Student: How does this antibody Fv sit on its target, a Complex 1 LYR protein domain-containing protein from Bacillariophyta?

Target: MVVPATRAKALSLYRQLLRGAEKMPTPNRRKFVVKKTRTEFRSNKSLTDPDEIQFCIRLADTNLDTVMIQAEHLTRLMKDPTYHADI

Starting design: VH: EVQLVESGGGLVKPGGSLRLSCAASGFTFSYQFMHWVRQTPEKRLEWVATIYSSGSKTYFPDSVKGRFTISRDNAKNSLYLQMNSLRAEDTAVYYCARDTLEISGFIYNIMDVWGQGTTVTVSS VL: DIVMTQTPLSLSVTPGQPASISCKSSQRLYNLFSGTALNWYLQKPGQSPQLLIYYVSNRASGVPDRFSGSGSGTDFTLKISRVEAEDVGVYYCMQTLQFPYTFGGGTKVEIK

Backbone model:
Amino acid sequence: MVVPATRAKALSLYRQLLRGAEKMPTPNRRKFVVKKTRTEFRSNKSLTDPDEIQFCIRLADTNLDTVMIQAEHLTRLMKDPTYHADI
Amino acid sequence: EVQLVESGGGLVKPGGSLRLSCAASGFTFSYQFMHWVRQTPEKRLEWVATIYSSGSKTYFPDSVKGRFTISRDNAKNSLYLQMNSLRAEDTAVYYCARDTLEISGFIYNIMDVWGQGTTVTVSS
Amino acid sequence: DIVMTQTPLSLSVTPGQPASISCKSSQRLYNLFSGTALNWYLQKPGQSPQLLIYYVSNRASGVPDRFSGSGSGTDFTLKISRVEAEDVGVYYCMQTLQFPYTFGGGTKVEIK
């Protein structure tokens, strides 16, 4: 069962993930994050188990943090000519 | 060669404080997320802290949150763990470890290199 | 928190024979972006832990091919096809899906 506050949290995380994807420094990474985010939220719309819903919300929150930090981190690293040569 | 060397362990009384250091070499320290992991006398491993490459975010389990602080000095290639209000259950070997966010590929979190450890004993 | 349960707690193996270690997680470890965040470490006597297998089945650099990992969902296995004397130590599984990162309790592998 999806509670209204839980649904609002999920939609907020979905929007934030899509905005975070736009901060990725390459088109391939942006498209990857958008595709995965949409797939994850479509798969989760029908969840009814409260524990499973909370796990997915926690996971989306963790993924958002990772996407936002990695977008910033990779953008900084791609400006360093010595780093790019080693990746 | 990639190396992590911990120091600063010792014997301390309950309620005391101790600061651990980890010296990094052989890689670009400022690009890597870093962790502290401890190993209890019973040989159980427990993650105790993470710090992002810039120092902008830190994470802790509930067992040490509010008592431990993780920090880094990227100019000195050094990682620190400040441990306050120490308890007997904090007795452990403390390892620093680097995260492999630098490996090609998307969003991996792997502790690929660990130091030799430094021993902290909290005892009356 | 994701609880990681390893079995057996210890394992005595005749040299050259296979060994198998189980790790079960209290929740699935799948991350849509990077896959299944289950890693294996070996701590040899007197040494720090070393990465053995990352993300279920990928061997770390320098790890012999007699080590293999498998599993999905919440059930994971580390296999050693032929145990050698240098394989003695404590094996740990670890999840890095979400904080707090958590380890299994360890499996001690000994030679008979």
């Amino acid at each position: 069962m999806v509670v209204p506050a839980t649904r609002a949290k999920a939609l907020s995380l979905y929007r934030q993930l899509l905005r975070g994807a736009e901060k990725m420094p390459t088109p391939n990474r942006r498209k990857f994050v958008v595709k995965k985010t949409r797939t994850e939220f479509r798969s989760n719309k029908s969840l009814t188990d409260p524990d499973e819903i909370q796990f997915c919300i926690r996971l989306a929150d963790t993924n958002l943090d990772t996407v936002m930090i990695q977008a910033e981190h990779l953008t900084r690293l791609m400006k360093d000519p010595t780093y790019h040569a080693d990746i | 060669e990639v190396q992590l060397v911990e120091s600063g362990g010792g014997l301390v009384k309950p309620g005391g404080s101790l600061r651990l250091s980890c010296a990094a070499s052989g890689f670009t320290f400022s690009y890597q997320f870093m962790h502290w992991v401890r190993q209890t006398p019973e040989k159980r491993l427990e993650w105790v802290a993470t710090i992002y490459s810039s120092g902008s975010k830190t994470y802790f389990p509930d067992s040490v949150k509010g008592r431990f602080t993780i920090s880094r000095d990227n100019a000195k290639n050094s990682l620190y763990l400040q441990m306050n209000s120490l308890r007997a259950e904090d007795t452990a070997v403390y390892y620093c470890a680097r995260d492999t966010l630098e490996i090609s590929g998307f969003i991996y979190n792997i502790m690929d290199v660990w130091g030799q450890g430094t021993t902290v004993t909290v005892s009356s | 928190d994701i609880v990681m349960t390893q079995t057996p707690l210890s394992l005595s193996v005749t040299p050259g024979q296979p060994a198998s270690i189980s790790c079960k997680s209290s929740q699935r470890l799948y991350n849509l972006f990077s896959g299944t965040a289950l890693n294996w470490y070996l701590q040899k006597p007197g040494q720090s832990p070393q990465l053995l297998i990352y993300y279920v089945s990928n061997r770390a650099s320098g790890v012999p091919d007699r080590f293999s990992g498998s599993g999905s969902g919440t059930d994971f296995t580390l296999k050693i096809s032929r145990v050698e004397a240098e394989d003695v130590g404590v094996y740990y599984c670890m999840q890095t899906l979400q904080f707090p990162y958590t380890f299994g309790g360890g499996t001690k592998v000994e030679i008979k």

Tutor: All structures and outcomes here are computed, with no binding measured. Binder residues carry HC (heavy chain) or LC (light chain), target residues have no prefix, and numbering is sequential along each chain.

The site is mostly helical. HC Y31 lies against L77 and Y83, HC F33 against I69 and H73, and HC F106 and LC F33 around F32 and V33. Salt bridges join HC K57 to D65 and LC R28 to E52.

Student: What happens with HC L101N and LC F33H?

Tutor: HC L101 grazes Q70, while LC F33 contacts F32, V33, K36 and N63. This candidate is predicted to bind far worse. It has no reliable pose; lost hydrophobic packing may be responsible, but neither mutation is isolated.

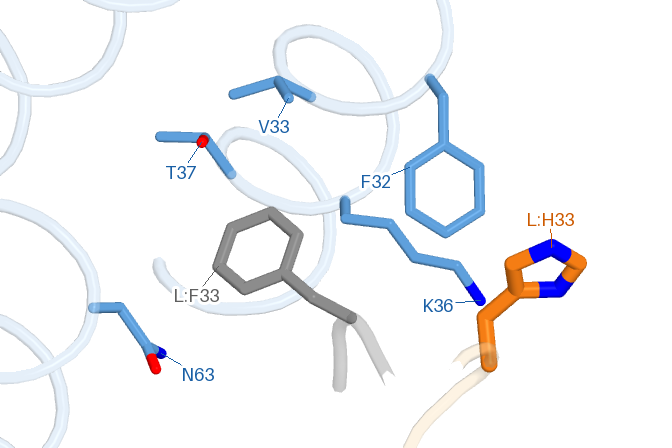
LC F33H overlaid on the earlier pose, old side chain gray and new orange, with target F32, V33, K36 and N63 blue. Only one of the repeated predictions is pictured each time, with dashes for its possible hydrogen bonds; the description keeps to bonds found in a majority of the models.

Student: And HC Y59L with HC L101F?

Tutor: HC Y59 hydrogen-bonds to D65, and HC L101 skims Q70. Predicted binding is about unchanged. The leucine makes no lasting contact while the phenylalanine meets Q70 and H73, perhaps an even trade.

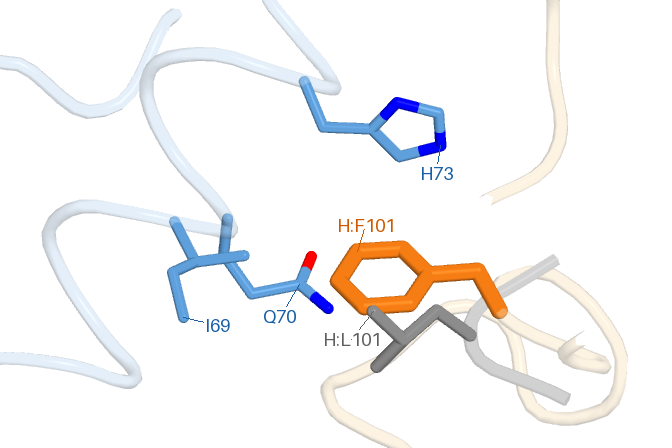
HC L101F beside Q70 and H73.

Student: What about reversing a charge with HC E102K?

Tutor: The glutamate has no stable partner, and the modelled interaction stays similar. Lysine finds none either, which probably explains this, though LC N31 gains a hydrogen bond to T66.

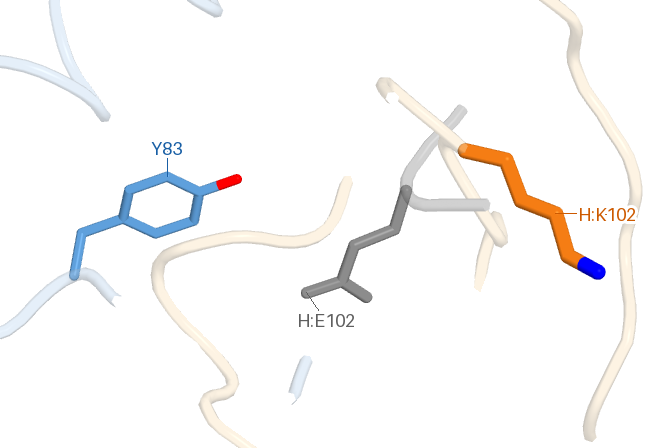
HC E102K shown with Y83.

Student: How does HC Y31K fare?

Tutor: The tyrosine rests on L77 and Y83, its backbone bonding to H73. The predicted loss is large, with no dependable pose. A flexible, charged lysine probably cannot replace a ring on that hydrophobic patch.

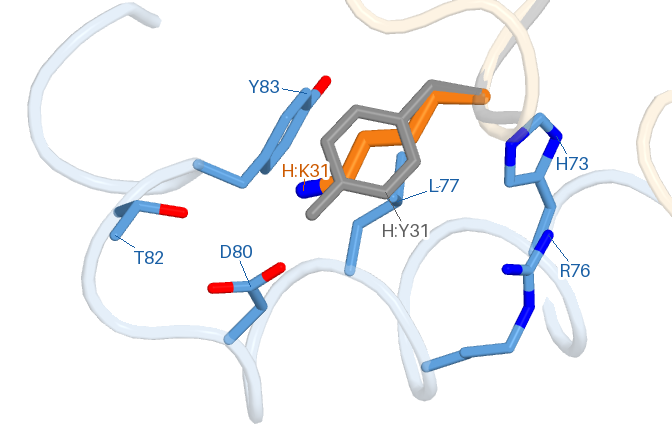
HC Y31K overlaid on the earlier pose near H73, L77 and Y83.

Student: And HC Y52L with HC F106W?

Tutor: HC Y52 bonds to D65 and touches I69; HC F106 contacts M24, R29, F32 and V33. Predicted binding is improved, so this replaces the starting design as the current lead. The leucine keeps I69 and the tryptophan F32. Those reduced contacts don't explain the gain, but new ones elsewhere might: HC Y31 with D80, HC S56 with E72, and LC N31 with T66.

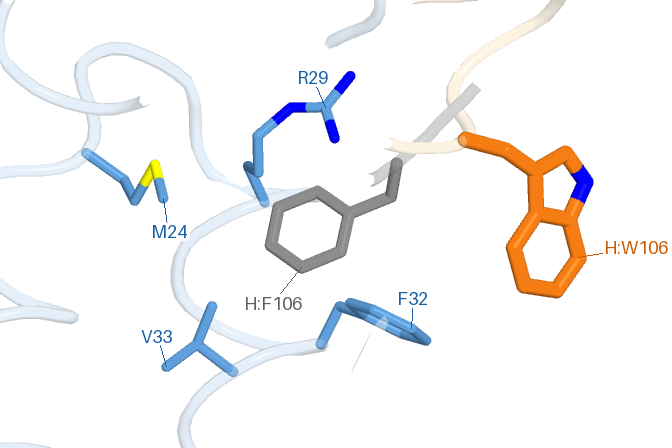
HC F106W among M24, R29, F32 and V33.

Student: What do HC Y31K and HC G105E do to that lead?

Tutor: HC Y31 now hydrogen-bonds to D80 and T82 besides its packing; HC G105 brushes R29 and D86. The modelled interaction gets weaker, and no convincing pose emerges. Losing the tyrosine could again suffice.

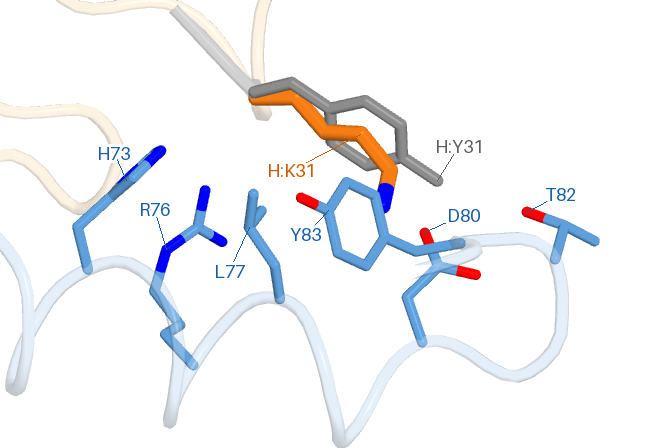
HC Y31K overlaid on the earlier pose near L77, D80, T82 and Y83.

Student: How about HC F33L with HC L52I?

Tutor: Both old residues touch I69, and HC F33 also reaches H73. The pair is computed to be unfavorable. Both replacements keep I69, but the ring's H73 contact disappears and HC Y31 loses its bond to T82, either of which may matter.

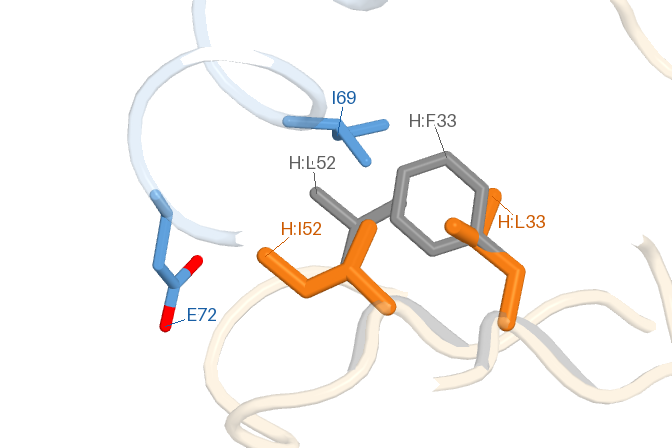
HC L52I and HC F33L near I69 and E72, with the old binder overlaid on the new pose.

Student: And HC F33Y with HC L52R?

Tutor: From those same I69 and H73 contacts, predicted binding is reduced. The tyrosine keeps only I69, while the arginine forms a salt bridge with D65. The pose shifts and HC Y31 loses contacts, apparently outweighing that bridge.

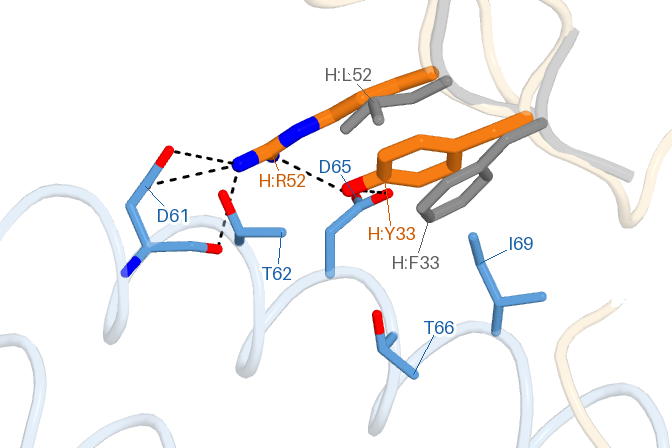
HC F33Y and HC L52R near D65 and I69, with the old binder overlaid on the new pose.

Student: What of HC Y31D with HC S53N?

Tutor: HC Y31 engages L77, D80, T82 and Y83; HC S53 hydrogen-bonds to H73 and R76. This is a large predicted loss, without a trustworthy pose. Aspartate removes the ring and might repel D80, though the asparagine could contribute.

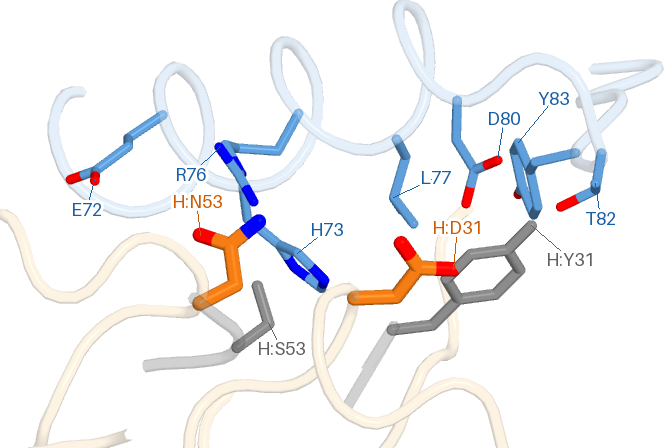
HC Y31D and HC S53N near H73, R76, L77 and D80.

Student: And HC F33H with HC E102S?

Tutor: HC F33 covers I69 and H73, while HC E102 sits near the similarly charged D86. Predicted binding holds about level. Histidine retains H73 and serine bonds to Q70, possibly offsetting the lost I69 contact.

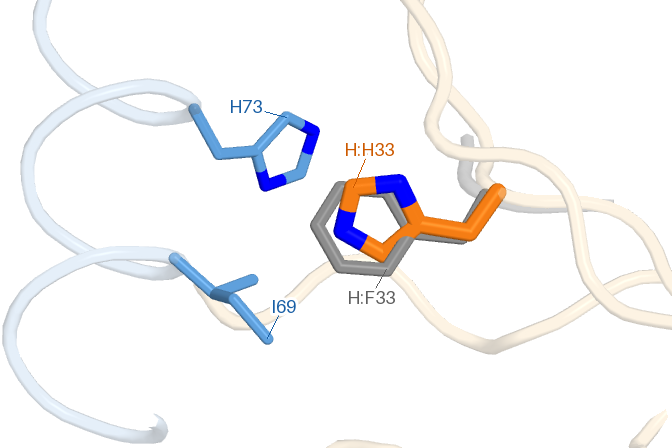
HC F33H beside I69 and H73.

Student: What follows from HC L52G and LC Y30R?

Tutor: HC L52 leans on I69, and LC Y30 only just reaches L59. The modelled interaction gets much weaker, leaving the pose uncertain. Glycine may sacrifice packing and loosen the loop, but arginine's share is unknown.

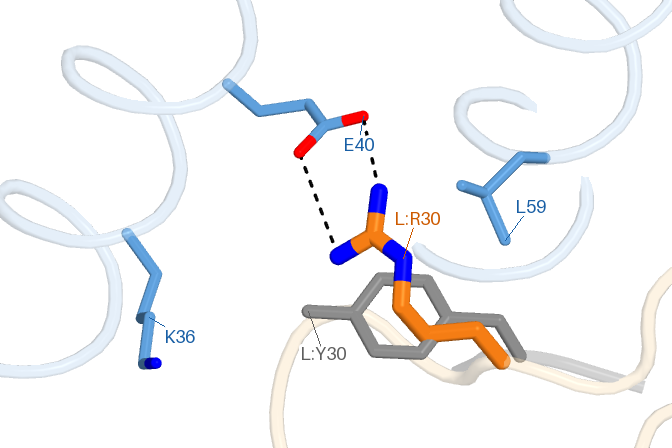
LC Y30R with K36, E40 and L59.

Student: How about HC G105S and HC I107Y?

Tutor: The glycine skims R29 and D86; the isoleucine contacts Q70. The pair is computed to be roughly neutral. The serine's backbone bonds to R29 and HC Y108 engages T66, perhaps compensating for HC Y107 finding no steady partner.

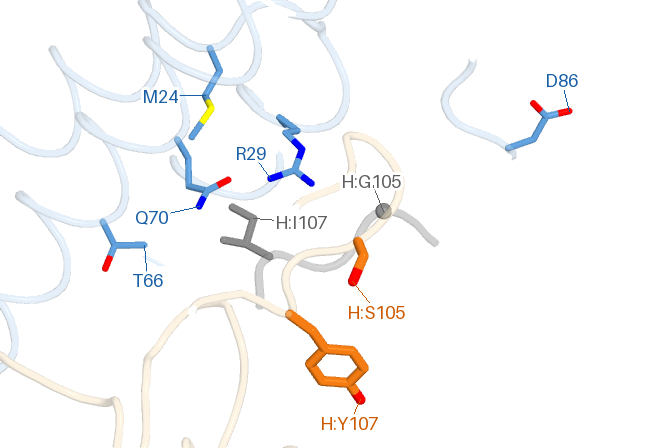
HC G105S and HC I107Y near R29, T66 and Q70.

Student: And HC F33V with HC Y59L?

Tutor: HC F33 spans I69 and H73, while HC Y59 now merely grazes I69. This candidate is predicted to bind worse and cannot be placed reliably. Valine is plausibly too short to stand in for the ring.

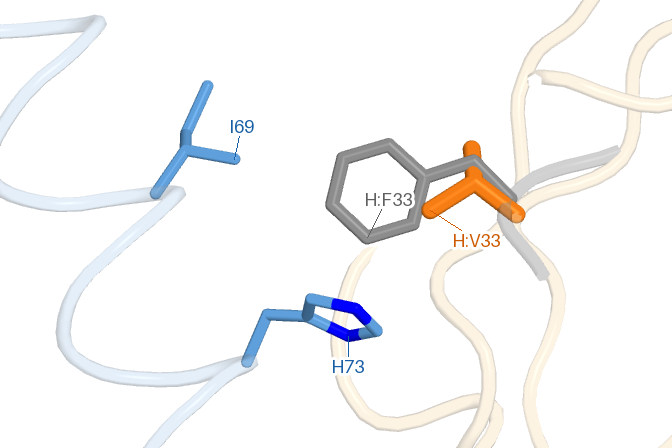
HC F33V overlaid on the earlier pose beside I69 and H73.

Student: What does HC S53D do?

Tutor: The serine hydrogen-bonds to H73 and R76. The mutation brings a predicted gain and joins the current lead. Aspartate rests against H73 and forms a salt bridge with R76, so charge pairing is the likely reason. HC S54 also gains a bond to R76, and HC Y108 one to H73, although a few other contacts go.

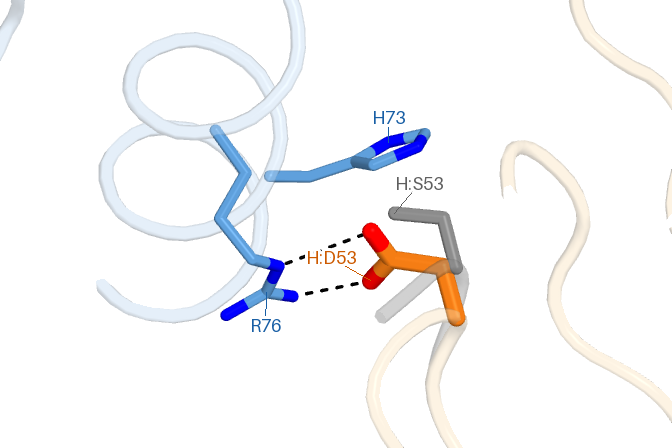
HC S53D beside H73 and R76.

Student: And HC Y59W with HC W106Y?

Tutor: HC Y59 brushes I69; HC W106 now contacts M24, R29, F32, V33 and Q70. Predicted binding barely moves. The new tryptophan settles on I69 while the new tyrosine keeps only R29, so the effects may cancel.

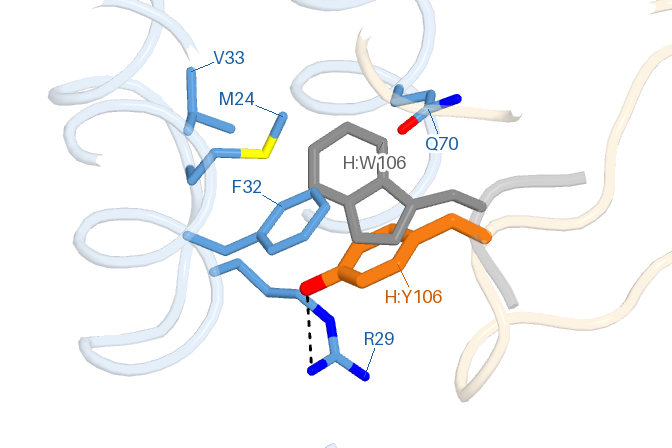
HC W106Y among M24, R29, F32, V33 and Q70.

Student: What about HC W106F with HC N109Y?

Tutor: HC W106 occupies that same pocket, and HC N109 has no lasting contact. The modelled interaction gets stronger, making this the current lead. The restored phenylalanine contacts M24, F32, V33, T66, V67 and Q70. HC Y109 scarcely meets I69, but HC Y59 regains its D65 bond. A snugger pocket fit is plausible, though neither mutation can take sole credit.

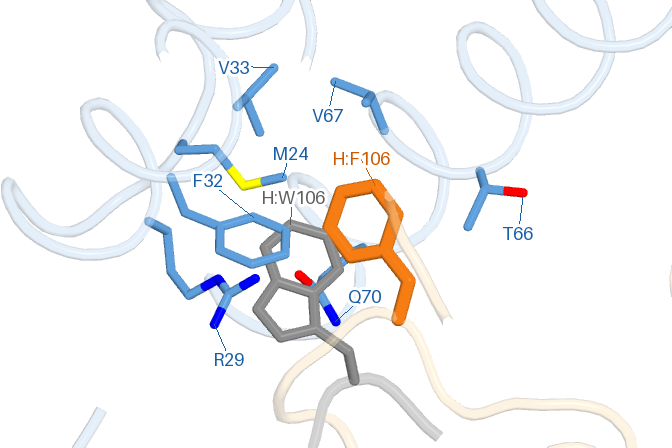
HC W106F among M24, F32, V33, T66, V67 and Q70.

Student: And HC F33N with LC F33R?

Tutor: HC F33 lies on I69 and H73, and LC F33 on V33, K36, T37 and N63. Predicted binding is sharply reduced, with no credible pose. Removing both rings probably costs packing, and arginine may repel K36.

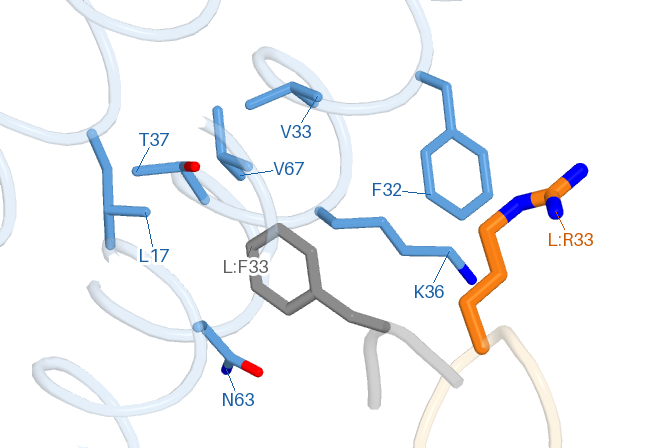
LC F33R overlaid on the earlier pose near V33, K36, T37 and N63.

Student: How do HC S54T and HC F106Y fare?

Tutor: HC S54 touches and bonds to R76; HC F106 fills the pocket between M24, F32, V33 and V67. Predicted binding is essentially unchanged, so the current lead stays. Threonine touches R76 without the bond, while tyrosine contacts F32 and Q70 and bonds to R29, perhaps balancing the losses.

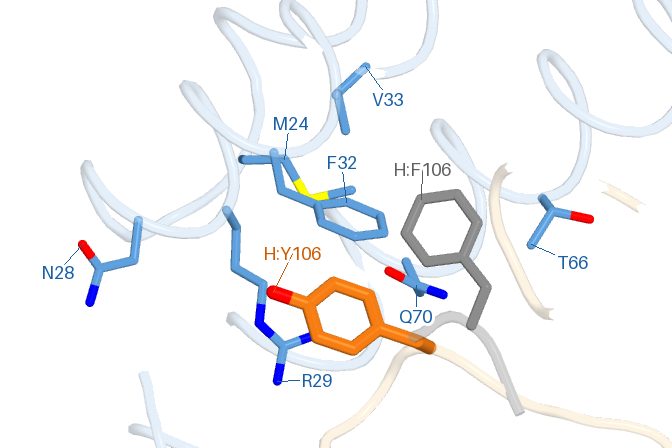
HC F106Y near R29, F32 and Q70.

Student: Which design comes out best?

Tutor: The one carrying HC Y52L, HC S53D and HC N109Y, with HC F106 restored. It is predicted to bind far better than the start, with a confidently modelled interface.

Final design: VH: EVQLVESGGGLVKPGGSLRLSCAASGFTFSYQFMHWVRQTPEKRLEWVATILDSGSKTYFPDSVKGRFTISRDNAKNSLYLQMNSLRAEDTAVYYCARDTLEISGFIYYIMDVWGQGTTVTVSS VL: DIVMTQTPLSLSVTPGQPASISCKSSQRLYNLFSGTALNWYLQKPGQSPQLLIYYVSNRASGVPDRFSGSGSGTDFTLKISRVEAEDVGVYYCMQTLQFPYTFGGGTKVEIK

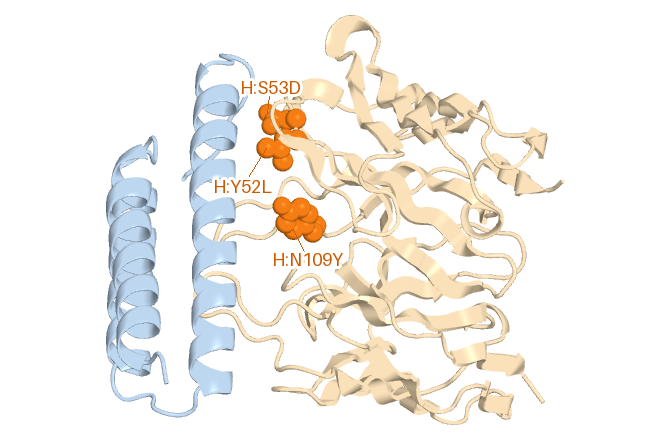
The final complex, target pale blue and binder pale orange, with side chains that differ from the start as orange spheres.

Student: So what does this target want from a binder?

Tutor: The predictions favor rings on its hydrophobic patches: HC Y31 on L77 and Y83, HC F33 on I69 and H73, LC F33 against V33 and K36, and HC F106 by F32 and V33, where tryptophan and tyrosine also appear tolerated. They favor leucine at HC 52 against I69, and aspartate at HC 53 opposite R76. HC K57 and HC Y59 add polar contacts with D65, and HC Y108 with Q70 and H73.

They argue against charge at HC 31 and, less certainly because those mutations come paired, against histidine or arginine at LC 33, glycine or arginine at HC 52, and nonaromatic residues at HC 33. A new salt bridge looks useful only when the main aromatic contacts survive.